User: The target is a PqqD family peptide modification chaperone from an unclassified Sphingomonas, possibly just one domain of it.

Target sequence: MVLGPDSCISRNGDILHSAIGDETVMMSVAAGEFYDLDPVAGRIWQLLEVPGTVAQLRDRLCAEFEVDPATCEADVLLFLGELQALDLVRVVAS

Starting nanobody: QVQLQESGGGLVQAGGSLRLSCAASGRTSSINSMGWFRQAPGKEREFVATVGWLGRITVYADFVKGRFTLSRDNAKNMVYLQMNSLKPEDTAVYYCGASKDLIGGYNEEDYDYWGQGTQVTVSS

Co-folded model of the target and the binder:
């Protein structure tokens, strides 16, 4: 699925997560895999505690991390696409 | 049109460490994720770990149990597998794989390119 700024993103359920230092570790019991997220990725996951659009996530991250807005949006889209491919998130109707 | 070359394998005593490297060359702009599989004699190739394009999410098989760390340097088109606390059961040929469209997972079919492998042997 191609994501855009208006795509609304929600976590898939039943993913365990915990902070270890400044990173986030997640586990899918069903898949038998675990995932390490760096601090930026962990923040995105935290923000997705409630569904949000790509644009909302971008705006929050750009404000928090002093990143060029075009680079920030491109990285957020790529990362959310990776989460979608791993079945960790889904696109939902807003 | 993508070539992958593994290096860093060798013989090490149990409890030791090795760092594997995989260099990508060719049309590397088509690569999304890179990862590692391994194959012991008489066994099927099994998933070890994969990392996404930005290096922000890394996926590990359960048996890794924190002993291996995968990292990626896109400026050099390299991925690195740091292998610590090695056990005789880790003895295998380690293969680098790359996926062009989506981040690859545990299935070999998700990976479009493969290296020729590097031998890791852990003596007891």
């Amino acid at each position: 699925m191609v994501l855009g700024p208006d795509s609304c993103i929600s976590r898939n359920g039943d993913i365990l997560h915990s902070a270890i230092g400044d990173e986030t570790v997640m586990m899918s019991v069903a898949a038998g895999e675990f995932y390490d997220l760096d601090p930026v990725a962990g923040r995105i996951w935290q923000l997705l505690e409630v569904p949000g659009t790509v644009a909302q996530l971008r705006d929050r991250l750009c404000a928090e991390f002093e990143v060029d807005p075009a680079t920030c949006e491109a990285d957020v889209l790529l990362f959310l696409g990776e989460l979608q491919a791993l079945d960790l998130v889904r696109v939902v109707a807003s | 049109q993508v070539q992958l070359q593994e290096s860093g394998g060798g013989l090490v005593q149990a409890g030791g460490s090795l760092r594997l490297s995989c260099a990508a060359s060719g049309r590397t702009s088509s690569i999304n994720s890179m990862g590692w599989f391994r194959q012991a004699p008489g066994k099927e190739r099994e998933f070890v770990a994969t990392v996404g394009w930005l290096g922000r999410i890394t996926v590990y098989a359960d048996f890794v149990k924190g002993r291996f760390t995968l990292s990626r340097d896109n400026a050099k088109n390299m991925v690195y597998l740091q292998m610590n606390s090695l056990k005789p059961e880790d003895t295998a040929v380690y293969y680098c794989g790359a996926s062009k469209d989506l981040i690859g997972g545990y299935n070999e079919e998700d990976y479009d390119y493969w290296g020729q492998g590097t031998q890791v042997t852990v003596s007891s």

Reply: All structures and binding outcomes here are computed predictions, not laboratory measurements.

User: Numbering each chain sequentially, does the nanobody mutation Tyr106→Asn sacrifice binding strength?

Reply: No, predicted strength improves. In CDR3, Tyr106 simply rests against Glu33 on a target strand. Asn keeps that contact and adds a hydrogen bond, probably because its amide suits the carboxylate. This becomes the working design.

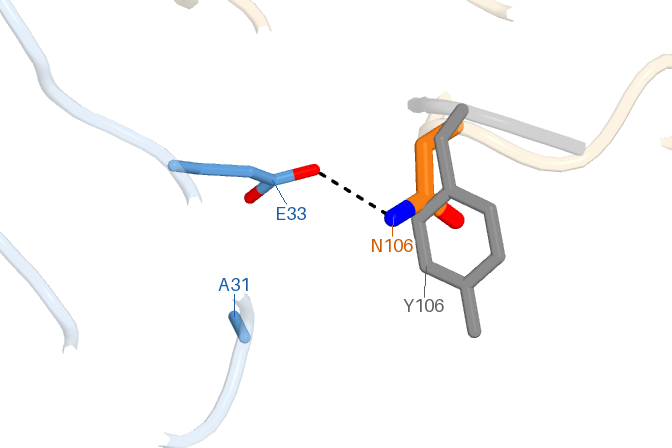
Tyr106→Asn beside target Ala31 and Glu33, with the old side chain gray, the new orange and target residues blue. In every panel, a dashed line is a polar contact in that particular model; the text counts only contacts that most of the models share.

User: Say what Arg56→Phe does to the interaction.

Reply: It loosens the predicted interaction greatly. Arg56, in CDR2, touches target Asp38, Val40 and Phe79 and forms a salt bridge with Asp38. Phe keeps the backbone hydrogen bond to Asp38 and touches Asp75 and Phe79, but cannot pair charges. The binder's Trp53 also leaves target Leu78. Arg stays.

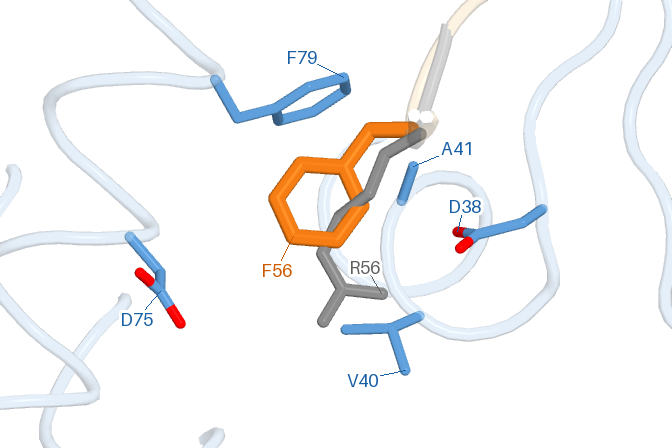
Arg56→Phe with target Asp38, Val40, Asp75 and Phe79.

User: In deciding what to keep, should we expect Ile57→Val/Leu102→Asp to bind worse than the working design?

Reply: No, it should bind about the same. Ile57, in CDR2, contacts target Tyr35, Leu37, Phe79 and Leu86; the shorter Val gives up Tyr35 and Leu86 and picks up Glu82. In CDR3, Asp102 meets target Ala85 instead of Leu78 and Gly81. The two effects cannot be separated, and neither mutation is kept.

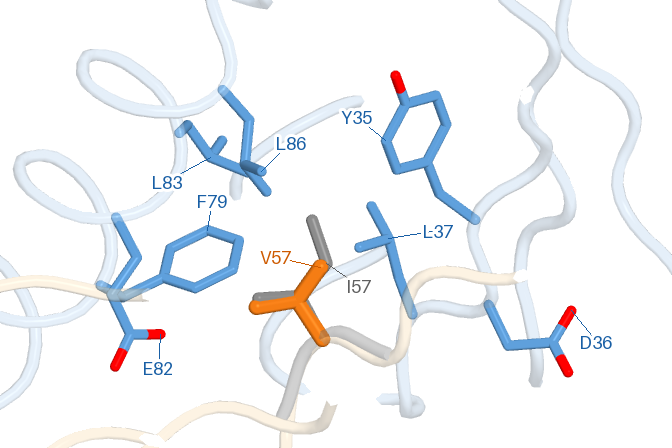
Ile57→Val with target Tyr35, Leu37, Phe79, Glu82 and Leu86.

User: Does the nanobody bind better with Val59→Leu?

Reply: No, it is predicted to bind far worse. Val59, in CDR2, touches the target's strand at Glu33 and Tyr35 and its helix at Leu86. Leu loses the helix contact despite being larger, suggesting that Val's compact shape fits better. Val stays.

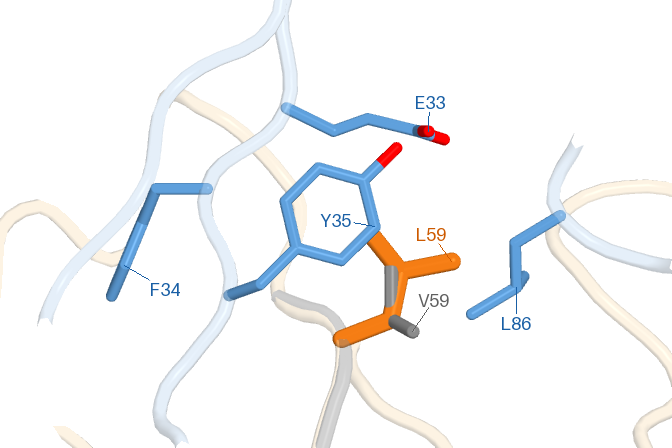
Val59→Leu with target Glu33, Tyr35 and Leu86.

User: Is Leu102→Ile a stronger or weaker binder than the working design?

Reply: Neither, it is predicted to be on par. Ile keeps target Gly81 and trades Leu78 for Ala85, apparently an even exchange along the helix. Leu stays.

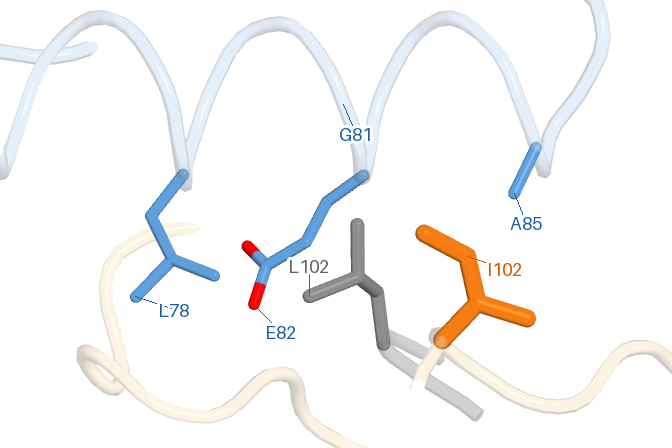
Leu102→Ile with target Leu78, Gly81 and Ala85.

User: After Gly52→Tyr/Ile103→Leu, how well does it bind?

Reply: Less well than before, the predictions suggest. In CDR2, Gly52 only grazes target Glu82, whereas Tyr lies against Glu82 and Leu86. Ile103, in CDR3, contacts those same residues, but Leu finds no stable contact. The binder's Trp53 gains contacts while Leu54 loses target Asp75 and Leu78, so CDR2 seems to shift. Either mutation could be responsible, and both are dropped.

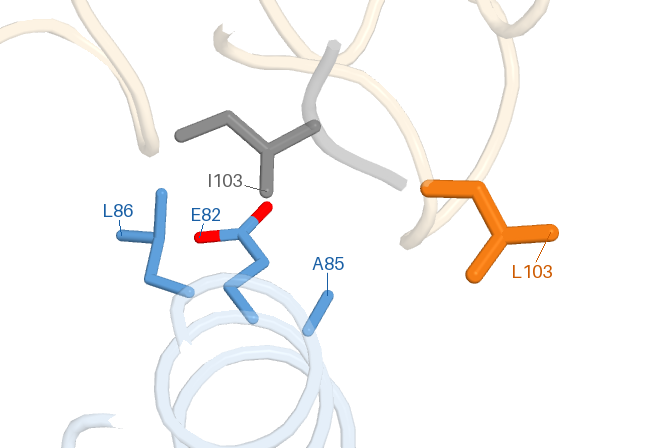
Ile103→Leu with target Glu82, Ala85 and Leu86.

User: Does Leu54→Ile/Arg56→Tyr sacrifice binding strength?

Reply: Yes, a great deal of predicted strength. At CDR2 position 54, Ile keeps target Leu78 and trades Asp75 for Phe79. Tyr56 adds target Ala41 and a hydrogen bond to Asp75, but the Asp38 salt bridge goes, as does the binder's Trp53 contact with Leu78. The gains apparently do not cover the losses, and neither mutation is kept.

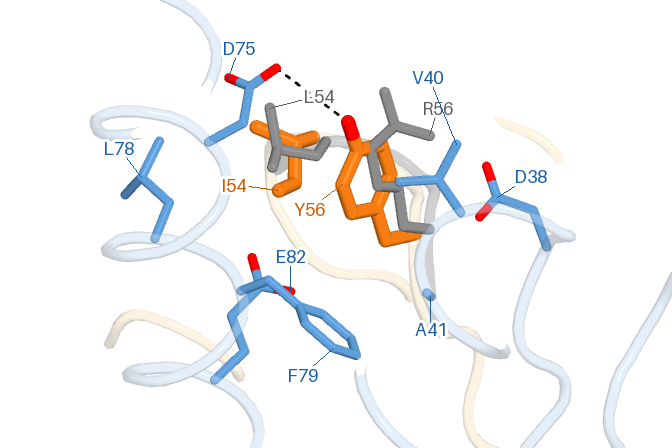
Leu54→Ile/Arg56→Tyr with target Asp38, Ala41, Asp75, Leu78 and Phe79.

User: What does Ile103→Phe do to the interaction?

Reply: It loosens it, according to the predictions. Phe touches target Glu82 and Leu86 just as Ile does, so the contacts do not explain the decline. A rigid ring may sit less comfortably on this helix. Ile stays.

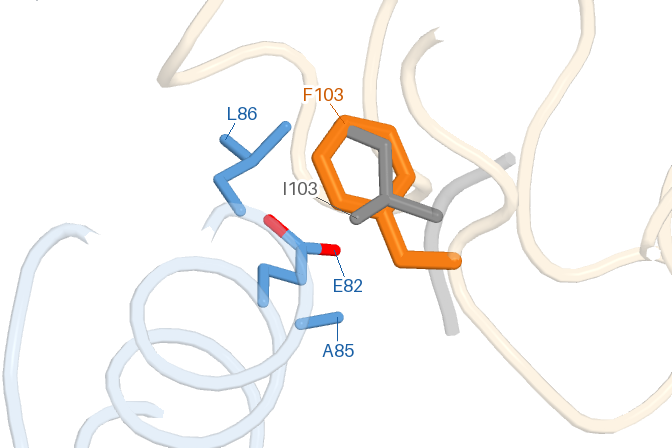
Ile103→Phe with target Glu82, Ala85 and Leu86.

User: Should Leu54→Pro/Arg56→Gln bind worse than the working design?

Reply: Yes, it is predicted to be far worse. No reliable binding arrangement emerges, so the new contacts are unknown. Pro could distort CDR2 where Leu meets target Asp75 and Leu78, and Gln lacks the charge that pairs with Asp38. Both are dropped.

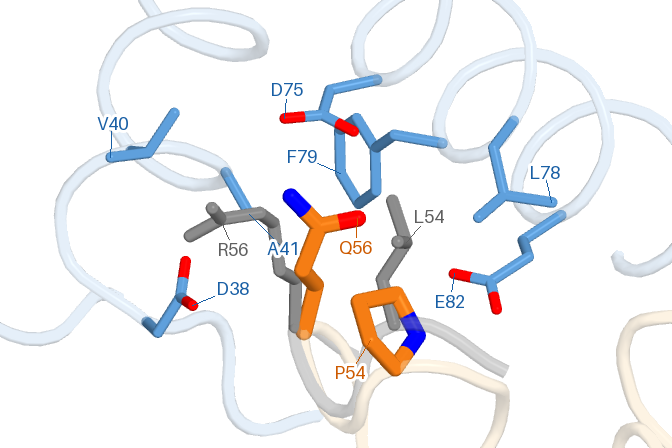
Leu54→Pro/Arg56→Gln with target Asp38, Asp75, Leu78 and Phe79.

User: Does it bind better with Val59→Arg?

Reply: No, far worse in the predictions, and its placement on the target is uncertain. Target Glu33 might seem to invite a positive charge, but Val also lies against Tyr35 and Leu86. As with Leu, a longer side chain probably does not fit. Val stays.

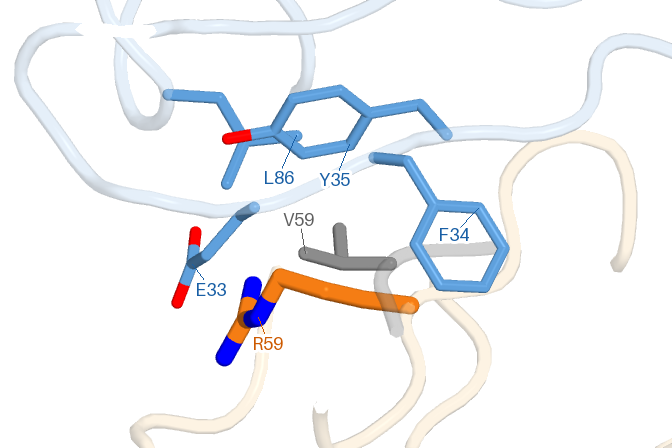
Val59→Arg with target Glu33, Tyr35 and Leu86.

User: Is Ile57→Ala stronger or weaker?

Reply: Much weaker, by prediction. The binder settles into a different position: Ala57 leaves all of Ile's hydrophobic partners for target Leu78, Gly81 and Glu82, and the binder's Arg56 loses its backbone hydrogen bond to Asp38. Ile's bulk probably anchors CDR2 between strand and helix, and it stays.

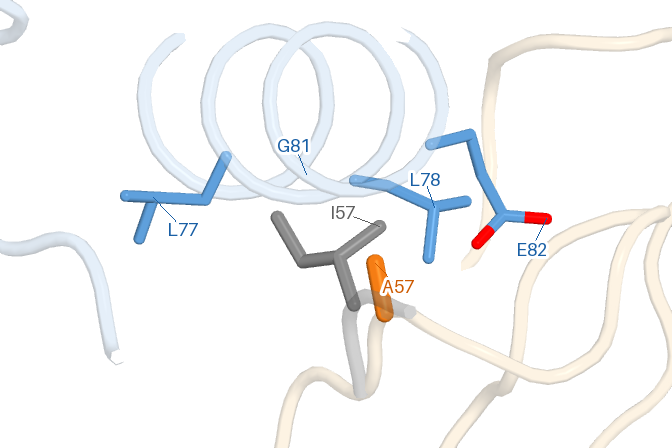
Ile57→Ala, with the old binder laid onto the new pose, near target Leu78, Gly81 and Glu82.

User: After Ile103→Met, how well does it bind?

Reply: Better than before, the predictions indicate. Met keeps target Glu82 and Leu86, while the binder's Leu102 loses Gly81, so the contacts offer no clear reason. A flexible, unbranched chain may follow the helix surface better than Ile or Phe. Met103 joins Asn106 in the working design.

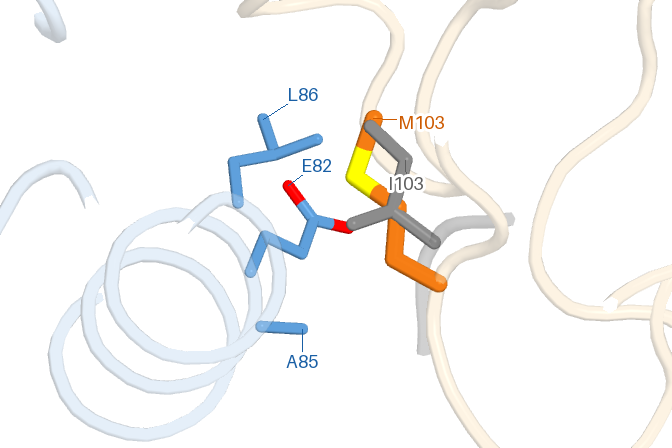
Ile103→Met with target Glu82, Ala85 and Leu86.

User: With Met103 in place, does Arg56→Phe sacrifice binding strength?

Reply: Yes, predicted strength falls sharply, and this time no dependable placement is found. Losing the salt bridge to target Asp38 with nothing to compensate is a plausible cause. Arg stays.

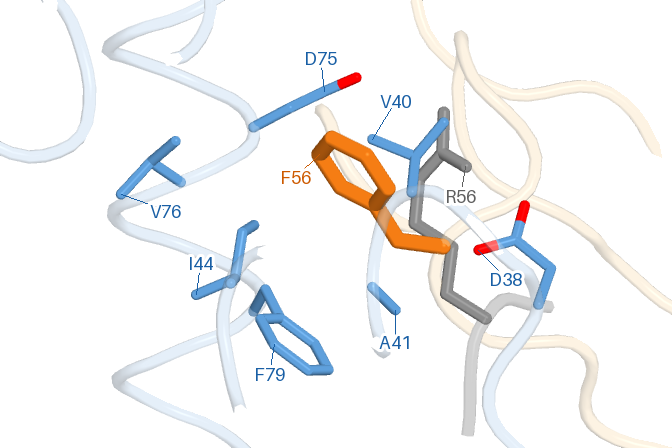
Arg56→Phe with target Asp38, Val40, Asp75 and Phe79.

User: Say what Ile57→Val does on its own.

Reply: It loosens the predicted interaction. Val again gives up target Tyr35 and Leu86 for Glu82, and the binder's framework Asp62 loses contact with Gly32. Val is probably slightly too short to span the hydrophobic patch. The earlier even result had Asp102 and Ile103 alongside, so context may matter. Ile stays.

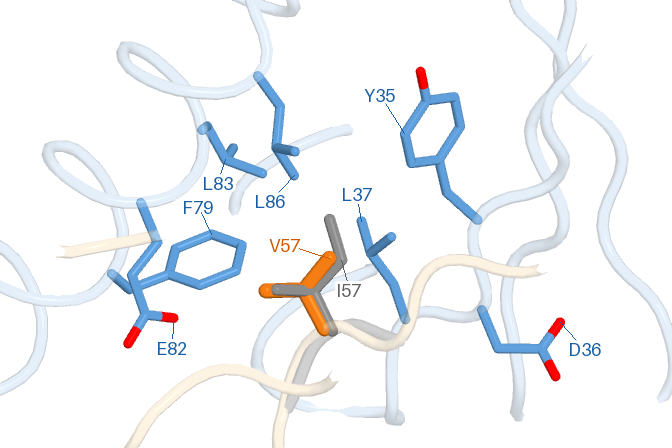
Ile57→Val with target Tyr35, Leu37, Phe79, Glu82 and Leu86.

User: Should we expect Gly52→His to bind worse than the working design?

Reply: Yes, far worse. His makes fuller contact with target Glu82 than Gly does, but the binder's Trp53 loses its backbone hydrogen bond to that residue, and Leu54 leaves target Leu78. As with Tyr, a ring here seems to displace its neighbors. Gly stays.

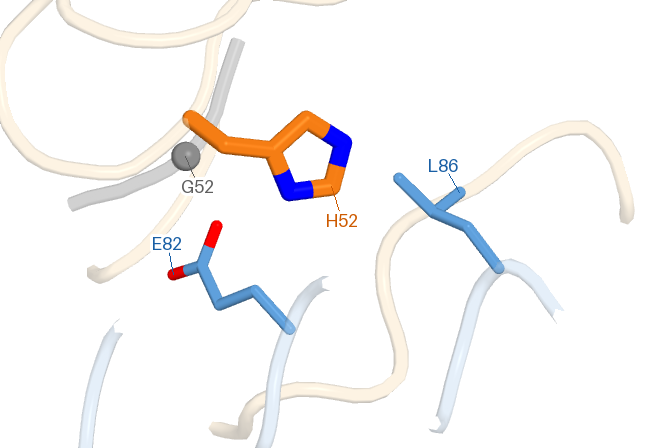
Gly52→His with target Glu82 and Leu86.

User: Does it bind better with Arg56→Tyr/Met103→Val?

Reply: No, predicted binding is much worse. Tyr keeps the backbone bond to target Asp38 and the Phe79 contact, but loses the salt bridge and Val40. Val103 retains Met's partners, while the binder's Ile57 slips from Phe79 to Glu82. The visible losses are in CDR2, though Val103 may contribute. Neither is kept.

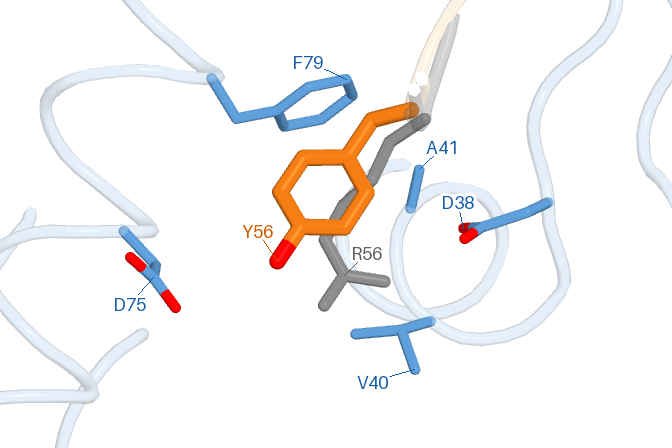
Arg56→Tyr with target Asp38, Val40 and Phe79.

User: Is Leu54→Phe/Gly105→Ser stronger or weaker?

Reply: Far weaker in the predictions, with no trustworthy arrangement to inspect. Phe adds bulk where Leu meets target Asp75 and Leu78, and Ser adds a side chain where CDR3 skims target Leu86. Either might crowd the interface, and both are dropped.

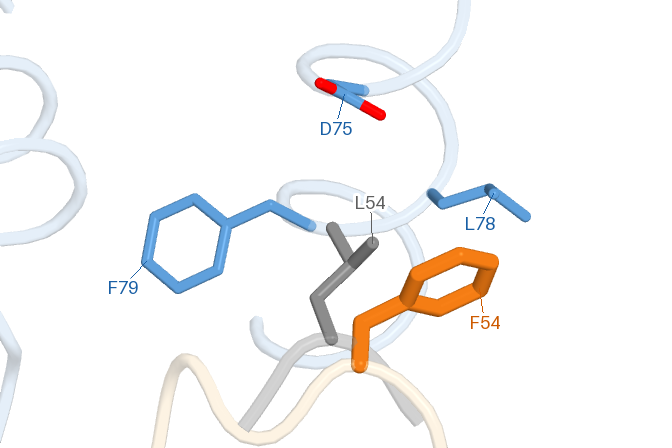
Leu54→Phe with target Asp75, Leu78 and Phe79.

User: After Arg56→Leu, how well does it bind?

Reply: Much less well, by prediction. Leu keeps the backbone bond to target Asp38 and touches Phe79, but loses the salt bridge and Val40. The binder's Leu102 gains helix contacts, while its Asp62 leaves target Gly32 and Phe34. A hydrophobic replacement alone seems insufficient, so Arg stays.

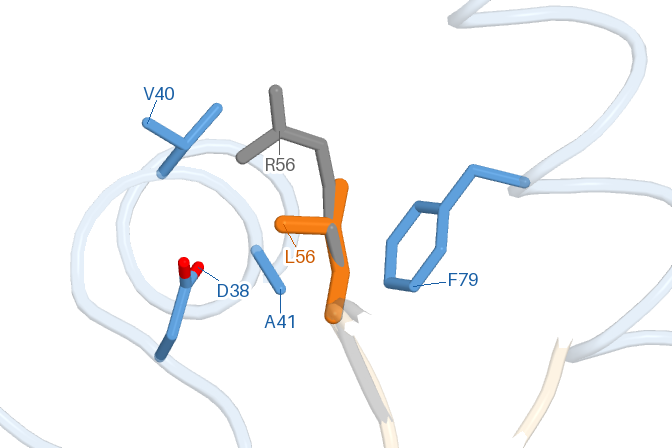
Arg56→Leu with target Asp38, Val40 and Phe79.

User: Does Trp53→Arg/Arg56→Phe sacrifice binding strength?

Reply: No, predicted strength improves. In CDR2, Trp53 contacts target Leu78 and makes a backbone hydrogen bond to Glu82, whereas Arg53 only brushes Glu82. Phe56 loses the salt bridge but keeps the backbone bond to Asp38 and lies against Asp75, Leu78 and Phe79. The binder's Ile57 and Leu102 also gain target Glu82 and Gly81, respectively.

Phe56 alone fares badly in the same design, so its success depends on the change at 53. Removing Trp may free Leu78 for the Phe ring, and Arg may suit the acidic surroundings. Arg53 is untested alone, and both mutations are kept.

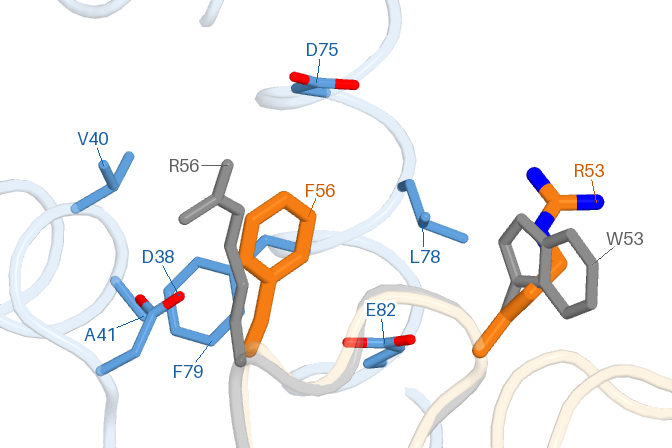
Trp53→Arg/Arg56→Phe with target Asp38, Asp75, Leu78, Phe79 and Glu82.

User: Which design is best overall?

Reply: This last one, carrying Trp53→Arg/Arg56→Phe/Ile103→Met/Tyr106→Asn. It is predicted to bind far better than the starting nanobody, and its interface is modelled with confidence.

Final sequence: QVQLQESGGGLVQAGGSLRLSCAASGRTSSINSMGWFRQAPGKEREFVATVGRLGFITVYADFVKGRFTLSRDNAKNMVYLQMNSLKPEDTAVYYCGASKDLMGGNNEEDYDYWGQGTQVTVSS

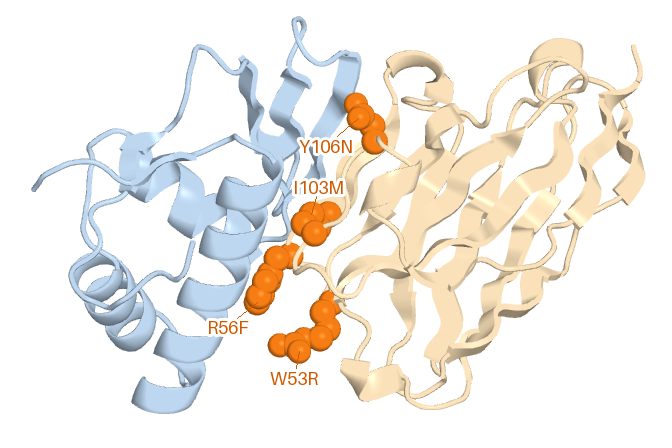
The final complex, with the target pale blue, the binder pale orange and side chains that differ from the start as orange spheres.

User: What does this target want from a binder?

Reply: The predictions favor a backbone running along the target's strand edge, with binder Phe56, Thr58, Tyr60 and Asp62 hydrogen bonding to target Asp38, Asp36, Phe34 and Gly32. Beside it, they favor closely sized hydrophobic side chains: Ile57 across target Tyr35, Leu37, Phe79 and Leu86, and compact Val59 between Tyr35 and Leu86.

Binder position 56 does well either as Arg, paired with target Asp38, or as Phe against Leu78 and Phe79 when Arg replaces Trp53. In CDR3, flexible Met103 is preferred against target Glu82 and Leu86, and polar Asn106 beside Glu33, while position 102 accepts Leu or Ile. Leu54 is best left against target Leu78, though its replacements appear only in pairs.

The predictions disfavor rings at binder positions 52 and 103, shortening 57, lengthening 59, and replacing Arg56 while Trp53 remains.